Researcher: The target is a zinc finger CGNR domain-containing protein: MTWEKDRPAAAEFHRVPAPLVPVFDFVNTLDARSFGGRSTSDDLADWLGEHTEDEAALAVRLRTALRQLTEANRDGTTKNPAGFAALAAELPLEARVRGLAPVDGGCRGRLEELLASVVIATADGSWARMKTCGAPDCQWVFYDHSKPRNARWCSTAGCGNRMKTRAYRARG

The starting nanobody, numbered sequentially along its chain, is: QLQLVESGGGLVQAGGSMRLSCAASGTYSFSKMGWHRQAPGKQRELVAKIFGGGTKLDDSVKGRFTISRDNTKNTVYLQMNSLKVEDTAVYYCAARPRRDFAEDYWGQGTQVTVSS

The predicted pose of the binder on its target:
């Protein structure tokens, strides 16, 4: 019988702003963490629920694009992913006085809502804090709460320390 | 202190119904929550999970079981209808908190026994 294996300190729980919670869950459907005996996994189909093959393919393209943006945010660059304009054309949004609304229903509409959230978060500055962890064997997407907005690791106590230990051993 | 506590298990006749609950202690936010089961001598298997806007049910329980969650109570439910003897198992709650270094957490399990 297993019970709670690990209980991190409260300071290690990062609160993702409510509008970005679905985006956080979506991009982390790809779990590339391979350290500590972990196996990589992909839960995108579970997140999508009922969907068509075309919707799954569109979701993969969107996740790839969003993860490229979160890598850029970590690195302090602003270049759009290749093919972003074509992708965005397949996820139409309707302008409203109070924001952006999906054009479609169902699964496609949920993907459109993700894009809307990212656009709005870009405008209010919070998107720049969504970042891919700098550890090559992690790549978990996290929200940078640090005051200087310069975090490179999803957890200082976790991946930060692992990378410092690796660098120290390599030096000597 | 994050703990997942299952409740609602017990003995039920075949064809009957039962509802399992799993409450998380503390004020955690979870990306996904779900149920697994382990029958005697068998490997632990997924029964149902809820993640984002989607749910997934194992083929053996489709049409009979329903998963739902109440985010205000940090609770996930498994409604089990038309129970069969083959559903006899220890049922475990699992959840993944939203955080930078997220790992799945597991409850201690609740026994469900379906008698013929």
């Amino acid at each position: 019988m297993t019970w709670e294996k690990d209980r991190p300190a409260a300071a290690e729980f990062h609160r993702v702003p409510a509008p970005l919670v679905p985006v956080f869950d979506f991009v982390n459907t790809l779990d590339a963490r391979s350290f500590g005996g972990r196996s990589t996994s992909d839960d995108l189909a579970d997140w999508l629920g009922e969907h068509t093959e075309d919707e799954a393919a569109l979701a993969v393209r969107l996740r790839t694009a969003l993860r490229q943006l979160t890598e850029a945010n970590r690195d302090g660059t602003t270049k759009n992913p290749a093919g972003f304009a074509a992708l965005a054309a397949e996820l139409p949004l309707e302008a409203r006085v109070r924001g952006l609304a999906p054009v479609d229903g169902g699964c496609r509409g949920r993907l459109e809502e993700l894009l809307a959230s990212v656009v709005i978060a870009t405008a209010d500055g919070s998107w720049a804090r969504m970042k891919t962890c700098g550890a090559p064997d992690c790549q978990w997407v996290f929200y940078d709460h640090s005051k200087p907005r310069n975090a490179r690791w999803c957890s200082t106590a976790g991946c930060g320390n692992r990378m410092k230990t690796r660098a120290y051993r390599a030096r000597g | 202190q994050l703990q997942l506590v299952e409740s609602g298990g017990g003995l039920v006749q075949a064809g009957g119904s039962m509802r399992l609950s799993c409450a998380a202690s503390g004020t955690y936010s979870f990306s996904k929550m779900g149920w697994h089961r382990q029958a005697p001598g068998k490997q632990r298997e997924l029964v149902a999970k809820i993640f984002g806007g989607g749910t997934k049910l194992d083929d053996s329980v489709k049409g009979r079981f329903t998963i739902s969650r109440d985010n205000t109570k940090n609770t996930v439910y498994l409604q089990m209808n038309s129970l069969k003897v083959e559903d006899t198992a220890v049922y475990y709650c699992a959840a993944r908190p939203r955080r930078d270094f997220a790992e799945d957490y597991w409850g201690q399990g609740t026994q469900v026994t379906v008698s013929s």

Modeller: All structures and outcomes here are computed, and none comes from an assay.

Researcher: Is A102P, in the binder's CDR3, a help, a hindrance or neither for predicted binding?

Modeller: A hindrance, so the starting nanobody remains the working design. Alanine rests against target W140 and makes a backbone hydrogen bond to target R33. Proline touches both but loses the bond, perhaps because its ring restricts the backbone and leaves no amide hydrogen.

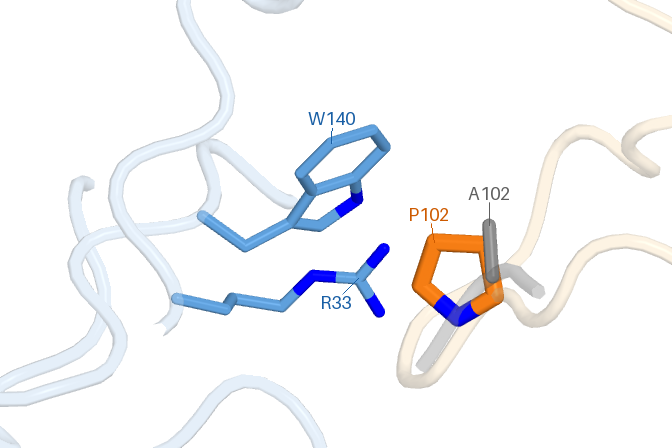
A102P beside target R33 and W140, with the old side chain gray, the new one orange and target residues blue. These views use one predicted model apiece and draw its polar contacts as dashes; a bond that most other predictions lack is treated as absent in the text.

Researcher: Judge R98L, also in CDR3: does predicted binding drop?

Modeller: Yes, sharply. Arginine lies against target V21 and F24 and forms a salt bridge with D25 on the same helix. The leucine variant has no reliable placement, which suggests that a shorter, uncharged side chain cannot do that job.

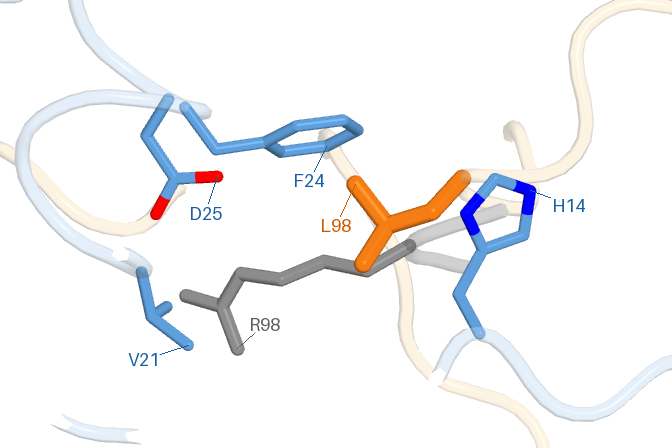
R98L with target V21, F24 and D25.

Researcher: Pick a word for modelled binding with F101W in CDR3: stronger or weaker?

Modeller: Neither; about equal. Tryptophan keeps phenylalanine's contacts with target F35 and S155, adds R7 and G158, and hydrogen-bonds to S155. The extra contacts bring no clear benefit, and the substitution is not kept.

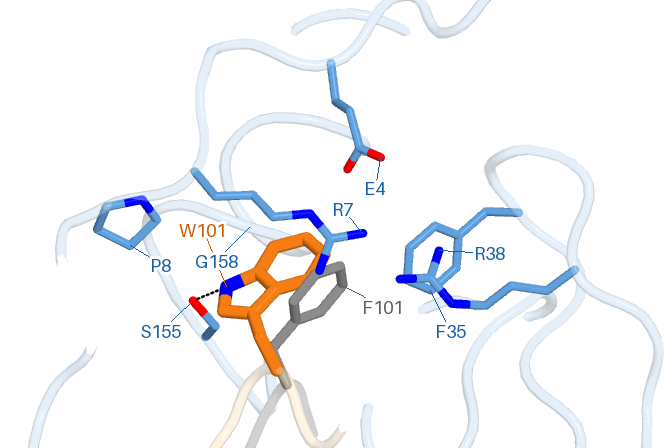
F101W with target R7, F35, S155 and G158.

Researcher: Is G53R, in CDR2, a gain or a loss for predicted binding?

Modeller: Seemingly neither. Glycine only grazes target W47 and R110. In a shifted pose, arginine makes a backbone hydrogen bond with W47 and lies against R110, where repulsion between like charges may offset the new contacts.

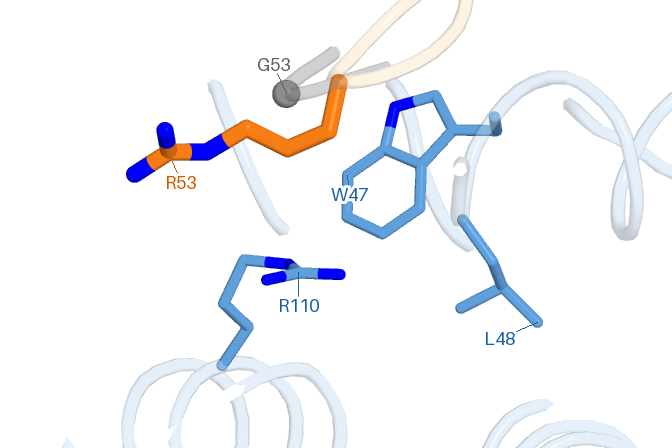
G53R with target W47, L48 and R110.

Researcher: With F51W in CDR2, is the nanobody expected to hold on as well as before?

Modeller: No, far less well. Phenylalanine nestles among target D25, T29, D43, D46 and W47. Tryptophan leaves the binder without a dependable pose, possibly because its larger ring does not fit between these helical residues.

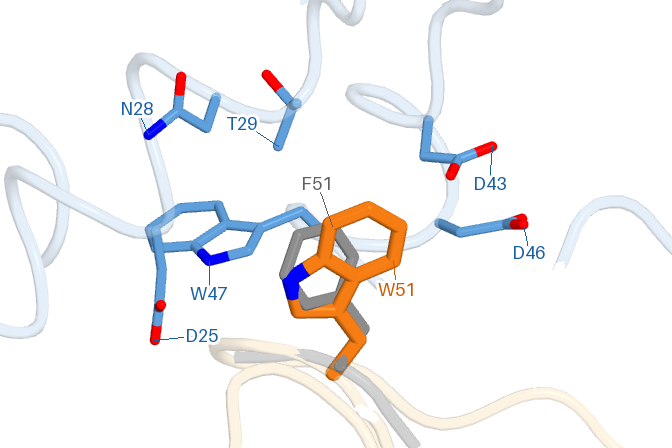
F51W with target D25, T29, D43, D46 and W47.

Researcher: What is your verdict on D100P in CDR3: help, hindrance or neither?

Modeller: A predicted help, and it joins the working design. Aspartate contacts target H14 and F142, whereas proline contacts H14 and W140. As the pose shifts, binder K32 gains a salt bridge to target D46. Binder R96 gains one to target D43 and escapes the like charge of target R33, although binder A102 loses its hydrogen bond. Proline may favor a loop shape that pairs these charges better.

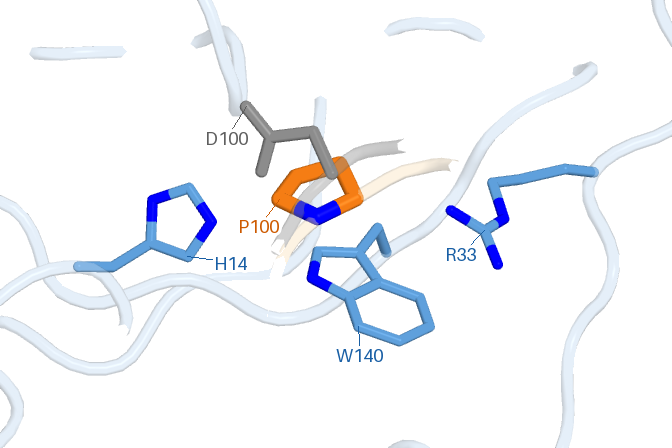
D100P with target H14, R33 and W140, the old binder laid onto the new pose.

Researcher: Does predicted binding drop when F51I is added to that design?

Modeller: Yes, it drops. Isoleucine keeps target D46 and W47 and picks up D43, but gives up the ring's contacts with D25 and T29. The binder shifts, losing the bridge from its K32 to target D46 and the backbone hydrogen bond from its G52 to target R110. A branched side chain seems a poor replacement for the flat ring.

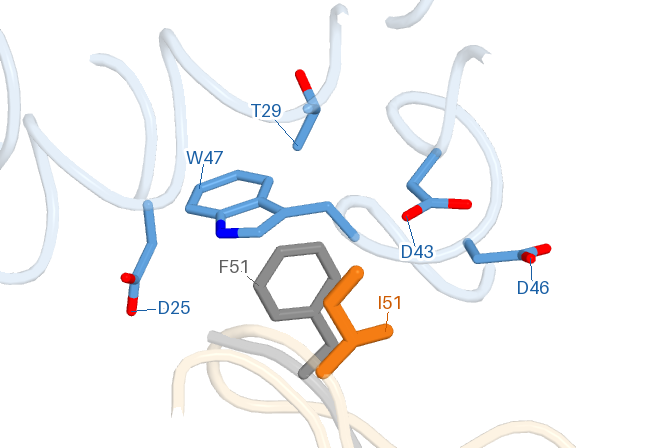
F51I with target D25, T29, D43, D46 and W47.

Researcher: Is modelled binding stronger or weaker with G54I in CDR2?

Modeller: About equal. Glycine skims target D46 through G49 and R110, while isoleucine settles against R110. There appears to be room for a side chain but little reward, so glycine stays.

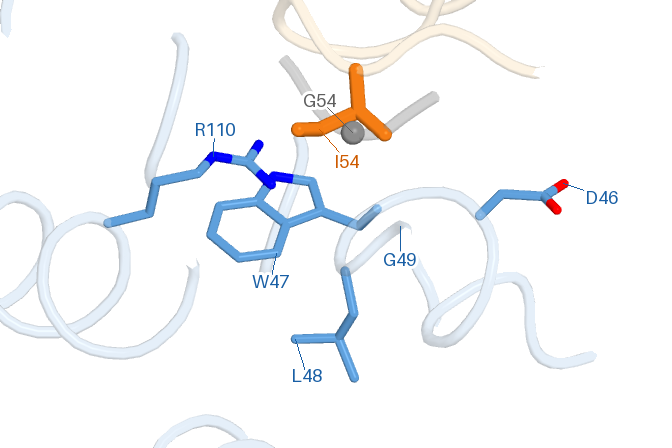
G54I with target D46, W47, L48, G49 and R110.

Researcher: Would you call R98I a gain or a loss?

Modeller: A large predicted loss. Arginine touches target V21, F24 and D25 and pairs with D25's charge; with isoleucine, no trustworthy pose emerges. As with leucine, hydrophobic bulk apparently cannot replace arginine's reach and charge.

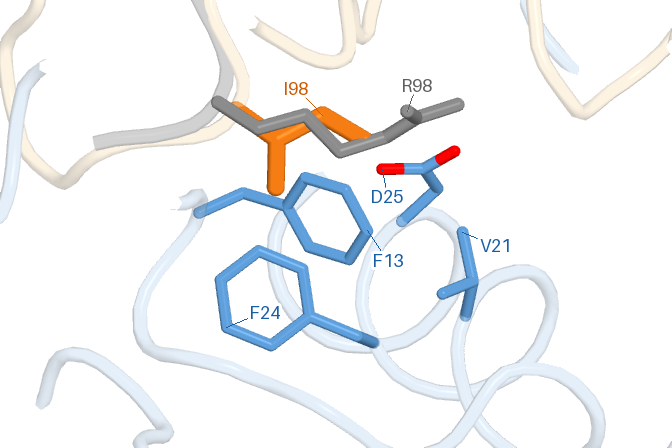
R98I with target V21, F24 and D25, the variant laid onto the earlier design's pose.

Researcher: Does the modelled binder hold on as well with G52E in CDR2?

Modeller: No, much less well. Glycine's backbone hydrogen-bonds to target R110, and the glutamate variant cannot be placed with confidence. Despite the positive charge nearby, this spot may need glycine's small size or backbone freedom.

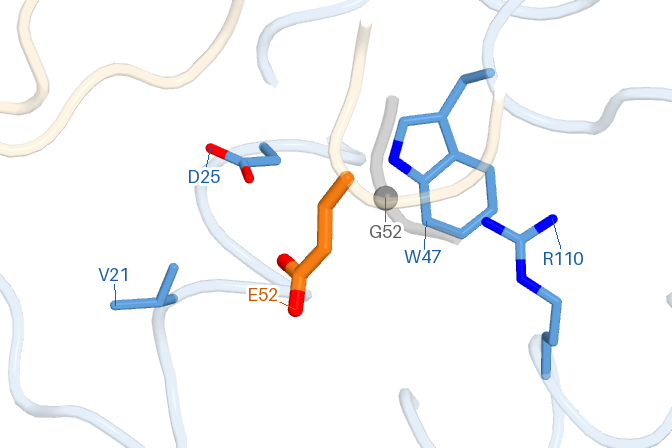
G52E with target V21, D25, W47 and R110.

Researcher: Does F51V help or hinder predicted binding?

Modeller: It hinders. Valine retains target D46 and W47 but loses D25 and T29, and in the altered pose binder K32 no longer bridges to target D46. With isoleucine and valine seemingly too small and tryptophan too large, phenylalanine looks the best fit tried.

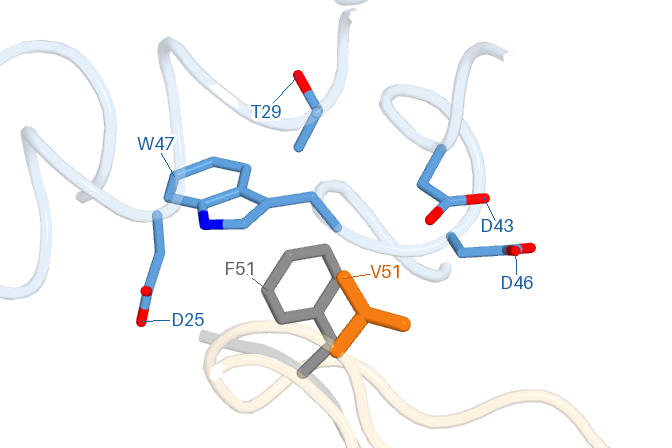
F51V with target D25, T29, D46 and W47.

Researcher: Judge R99V in CDR3: does computed binding fall?

Modeller: No, it holds steady. Arginine forms a salt bridge with target E4 in the working design, while valine merely brushes target W140. That bridge seems dispensable, though with nothing gained, arginine stays.

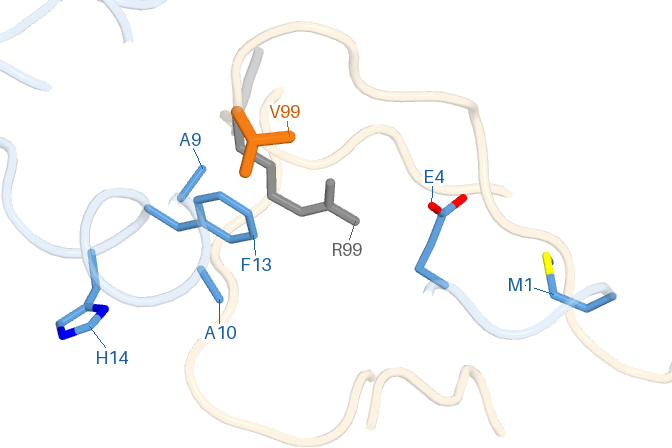
R99V with target E4, A10, F13 and H14.

Researcher: Stronger or weaker: what is predicted for F101G?

Modeller: Stronger, and it joins D100P in the working design. Phenylalanine leans on target R33 and F35. With glycine the pose changes, and backbone hydrogen bonds form from binder G101 to target R38 and from binder P100 to target R33. Removing the ring may let the backbone approach those arginines.

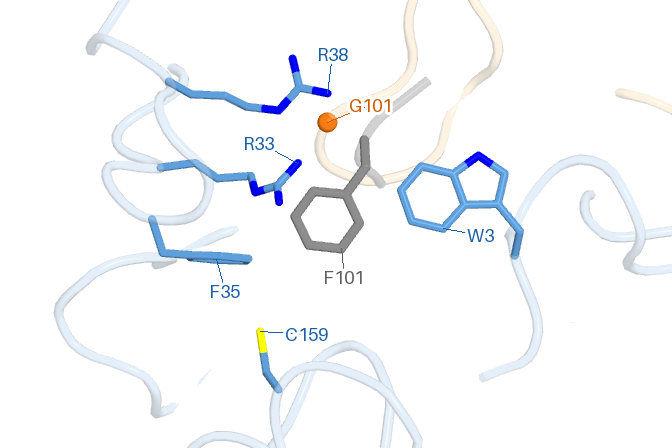
F101G with target R33, F35 and R38.

Researcher: On that background, is R99I a gain or a loss for predicted binding?

Modeller: Seemingly a wash. Arginine now has only a glancing contact with target W140. Isoleucine finds hydrophobic partners in target A10 and F13, to no clear advantage, again suggesting that this position contributes little.

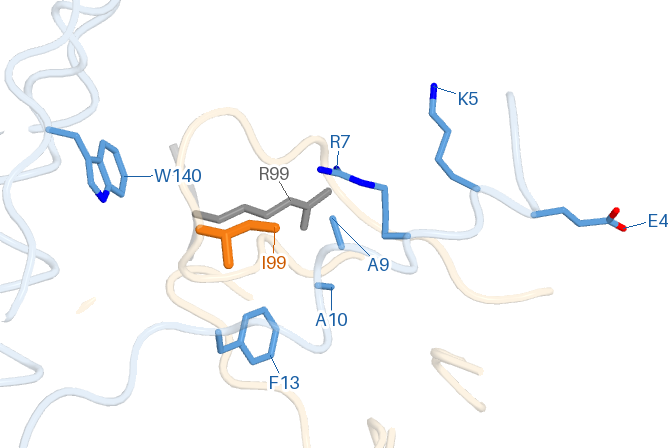
R99I with target A10, F13 and W140.

Researcher: Is the binder expected to keep its hold with K32H in CDR1?

Modeller: No, it holds on far less well. Lysine forms salt bridges with target D43 and D46. Histidine makes no stable target contact, and binder K49 also stops packing against D46. Shorter and mostly neutral, histidine is probably unable to serve this acidic pair.

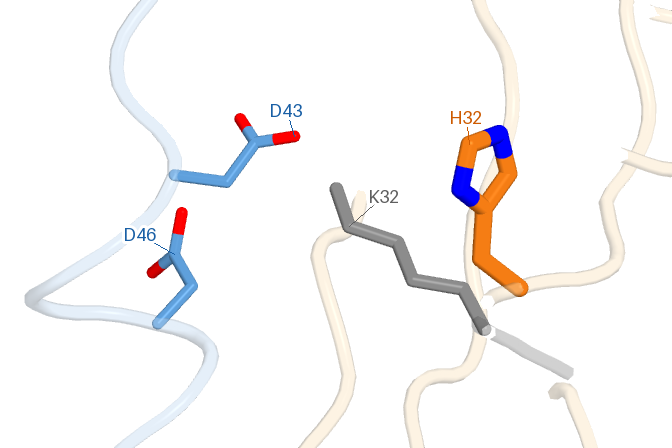
K32H with target D43 and D46.

Researcher: Your verdict on G53E for predicted binding: help, hindrance or neither?

Modeller: Neither, really. Glycine scarcely meets target R110, whereas glutamate forms a salt bridge with it. However, binder G52 loses its hydrogen bond to R110 and binder K32 its packing against target D46, so gains and losses may cancel.

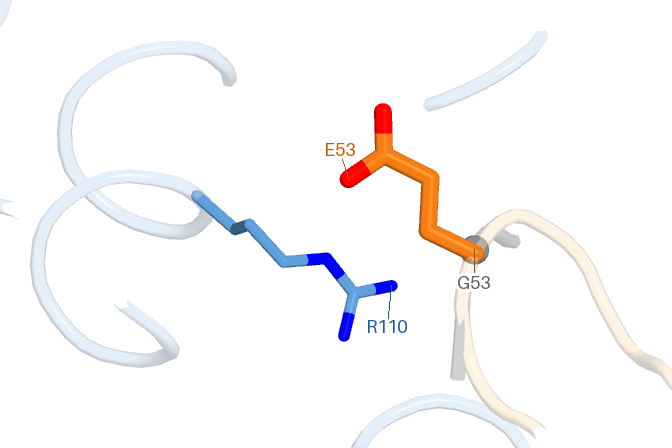
G53E with target R110.

Researcher: And with G53L, does modelled binding drop?

Modeller: Yes, it drops. Leucine presses against target W47 and R110, where glycine only skirts R110. The binder moves, its G52 bond disappears, and both its K32 and K49 lose packing against target D46. Since arginine and glutamate are tolerated here, size alone is an unlikely cause; leucine's branched, nonpolar shape may matter.

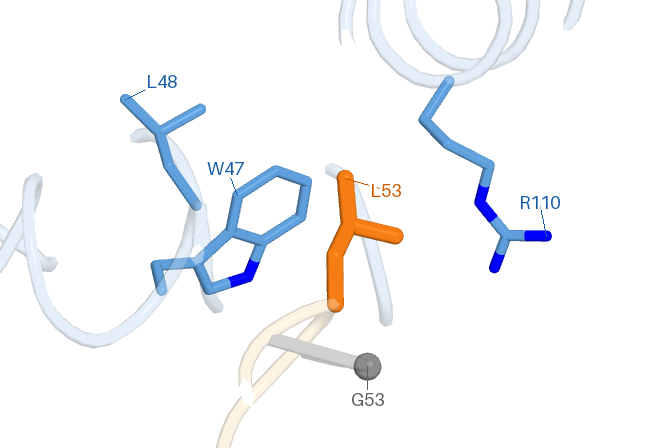
G53L with target W47, L48 and R110.

Researcher: Is predicted binding stronger or weaker with Y28F in CDR1?

Modeller: Neither; about equal. Tyrosine sits against target A10 and phenylalanine against target R7. The hydroxyl appears unimportant, and the substitution is not carried forward.

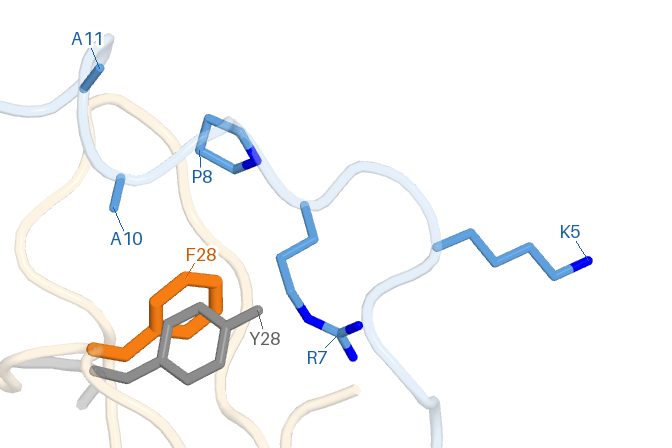
Y28F with target R7, P8 and A10.

Researcher: Which design ranks best overall?

Modeller: D100P/F101G, which is predicted to bind far better than the start, with moderate confidence in its interface: QLQLVESGGGLVQAGGSMRLSCAASGTYSFSKMGWHRQAPGKQRELVAKIFGGGTKLDDSVKGRFTISRDNTKNTVYLQMNSLKVEDTAVYYCAARPRRPGAEDYWGQGTQVTVSS

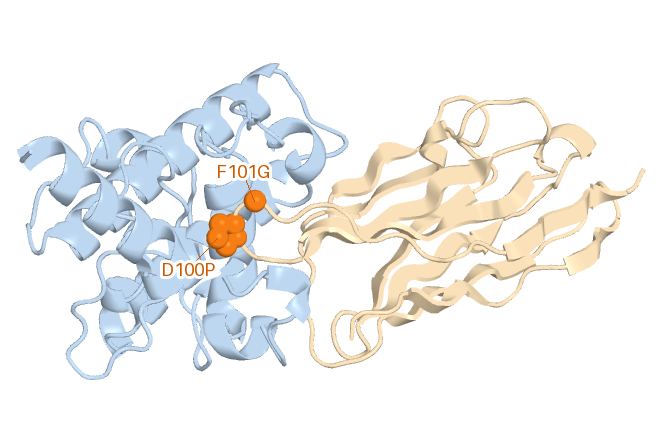
The whole final complex, target pale blue and binder pale orange, with the D100P/F101G substitutions as orange spheres.

Researcher: What does this target want from a binder?

Modeller: The predictions favor long, positive side chains facing the acidic residues on its helices. Binder R98 pairs with target D25, and binder K32 with target D43 and D46. Binder K49 and R96 add salt bridges to that pair, though neither is tested by substitution. In CDR2, the predictions prefer phenylalanine at 51, spanning target D25, T29, D46 and W47, and glycine at 52 beside target R110. In CDR3, they prefer proline at 100, against target W140, and glycine at 101, with the backbone bonding to target R33 and R38.

Binder positions 28, 54 and 99 tolerate the substitutions tried, and 53 accepts either charge, but added contacts there bring no predicted gain. The predictions argue against removing the charge at 32 or 98, enlarging or shrinking F51, and placing glutamate at 52, leucine at 53 or proline at 102.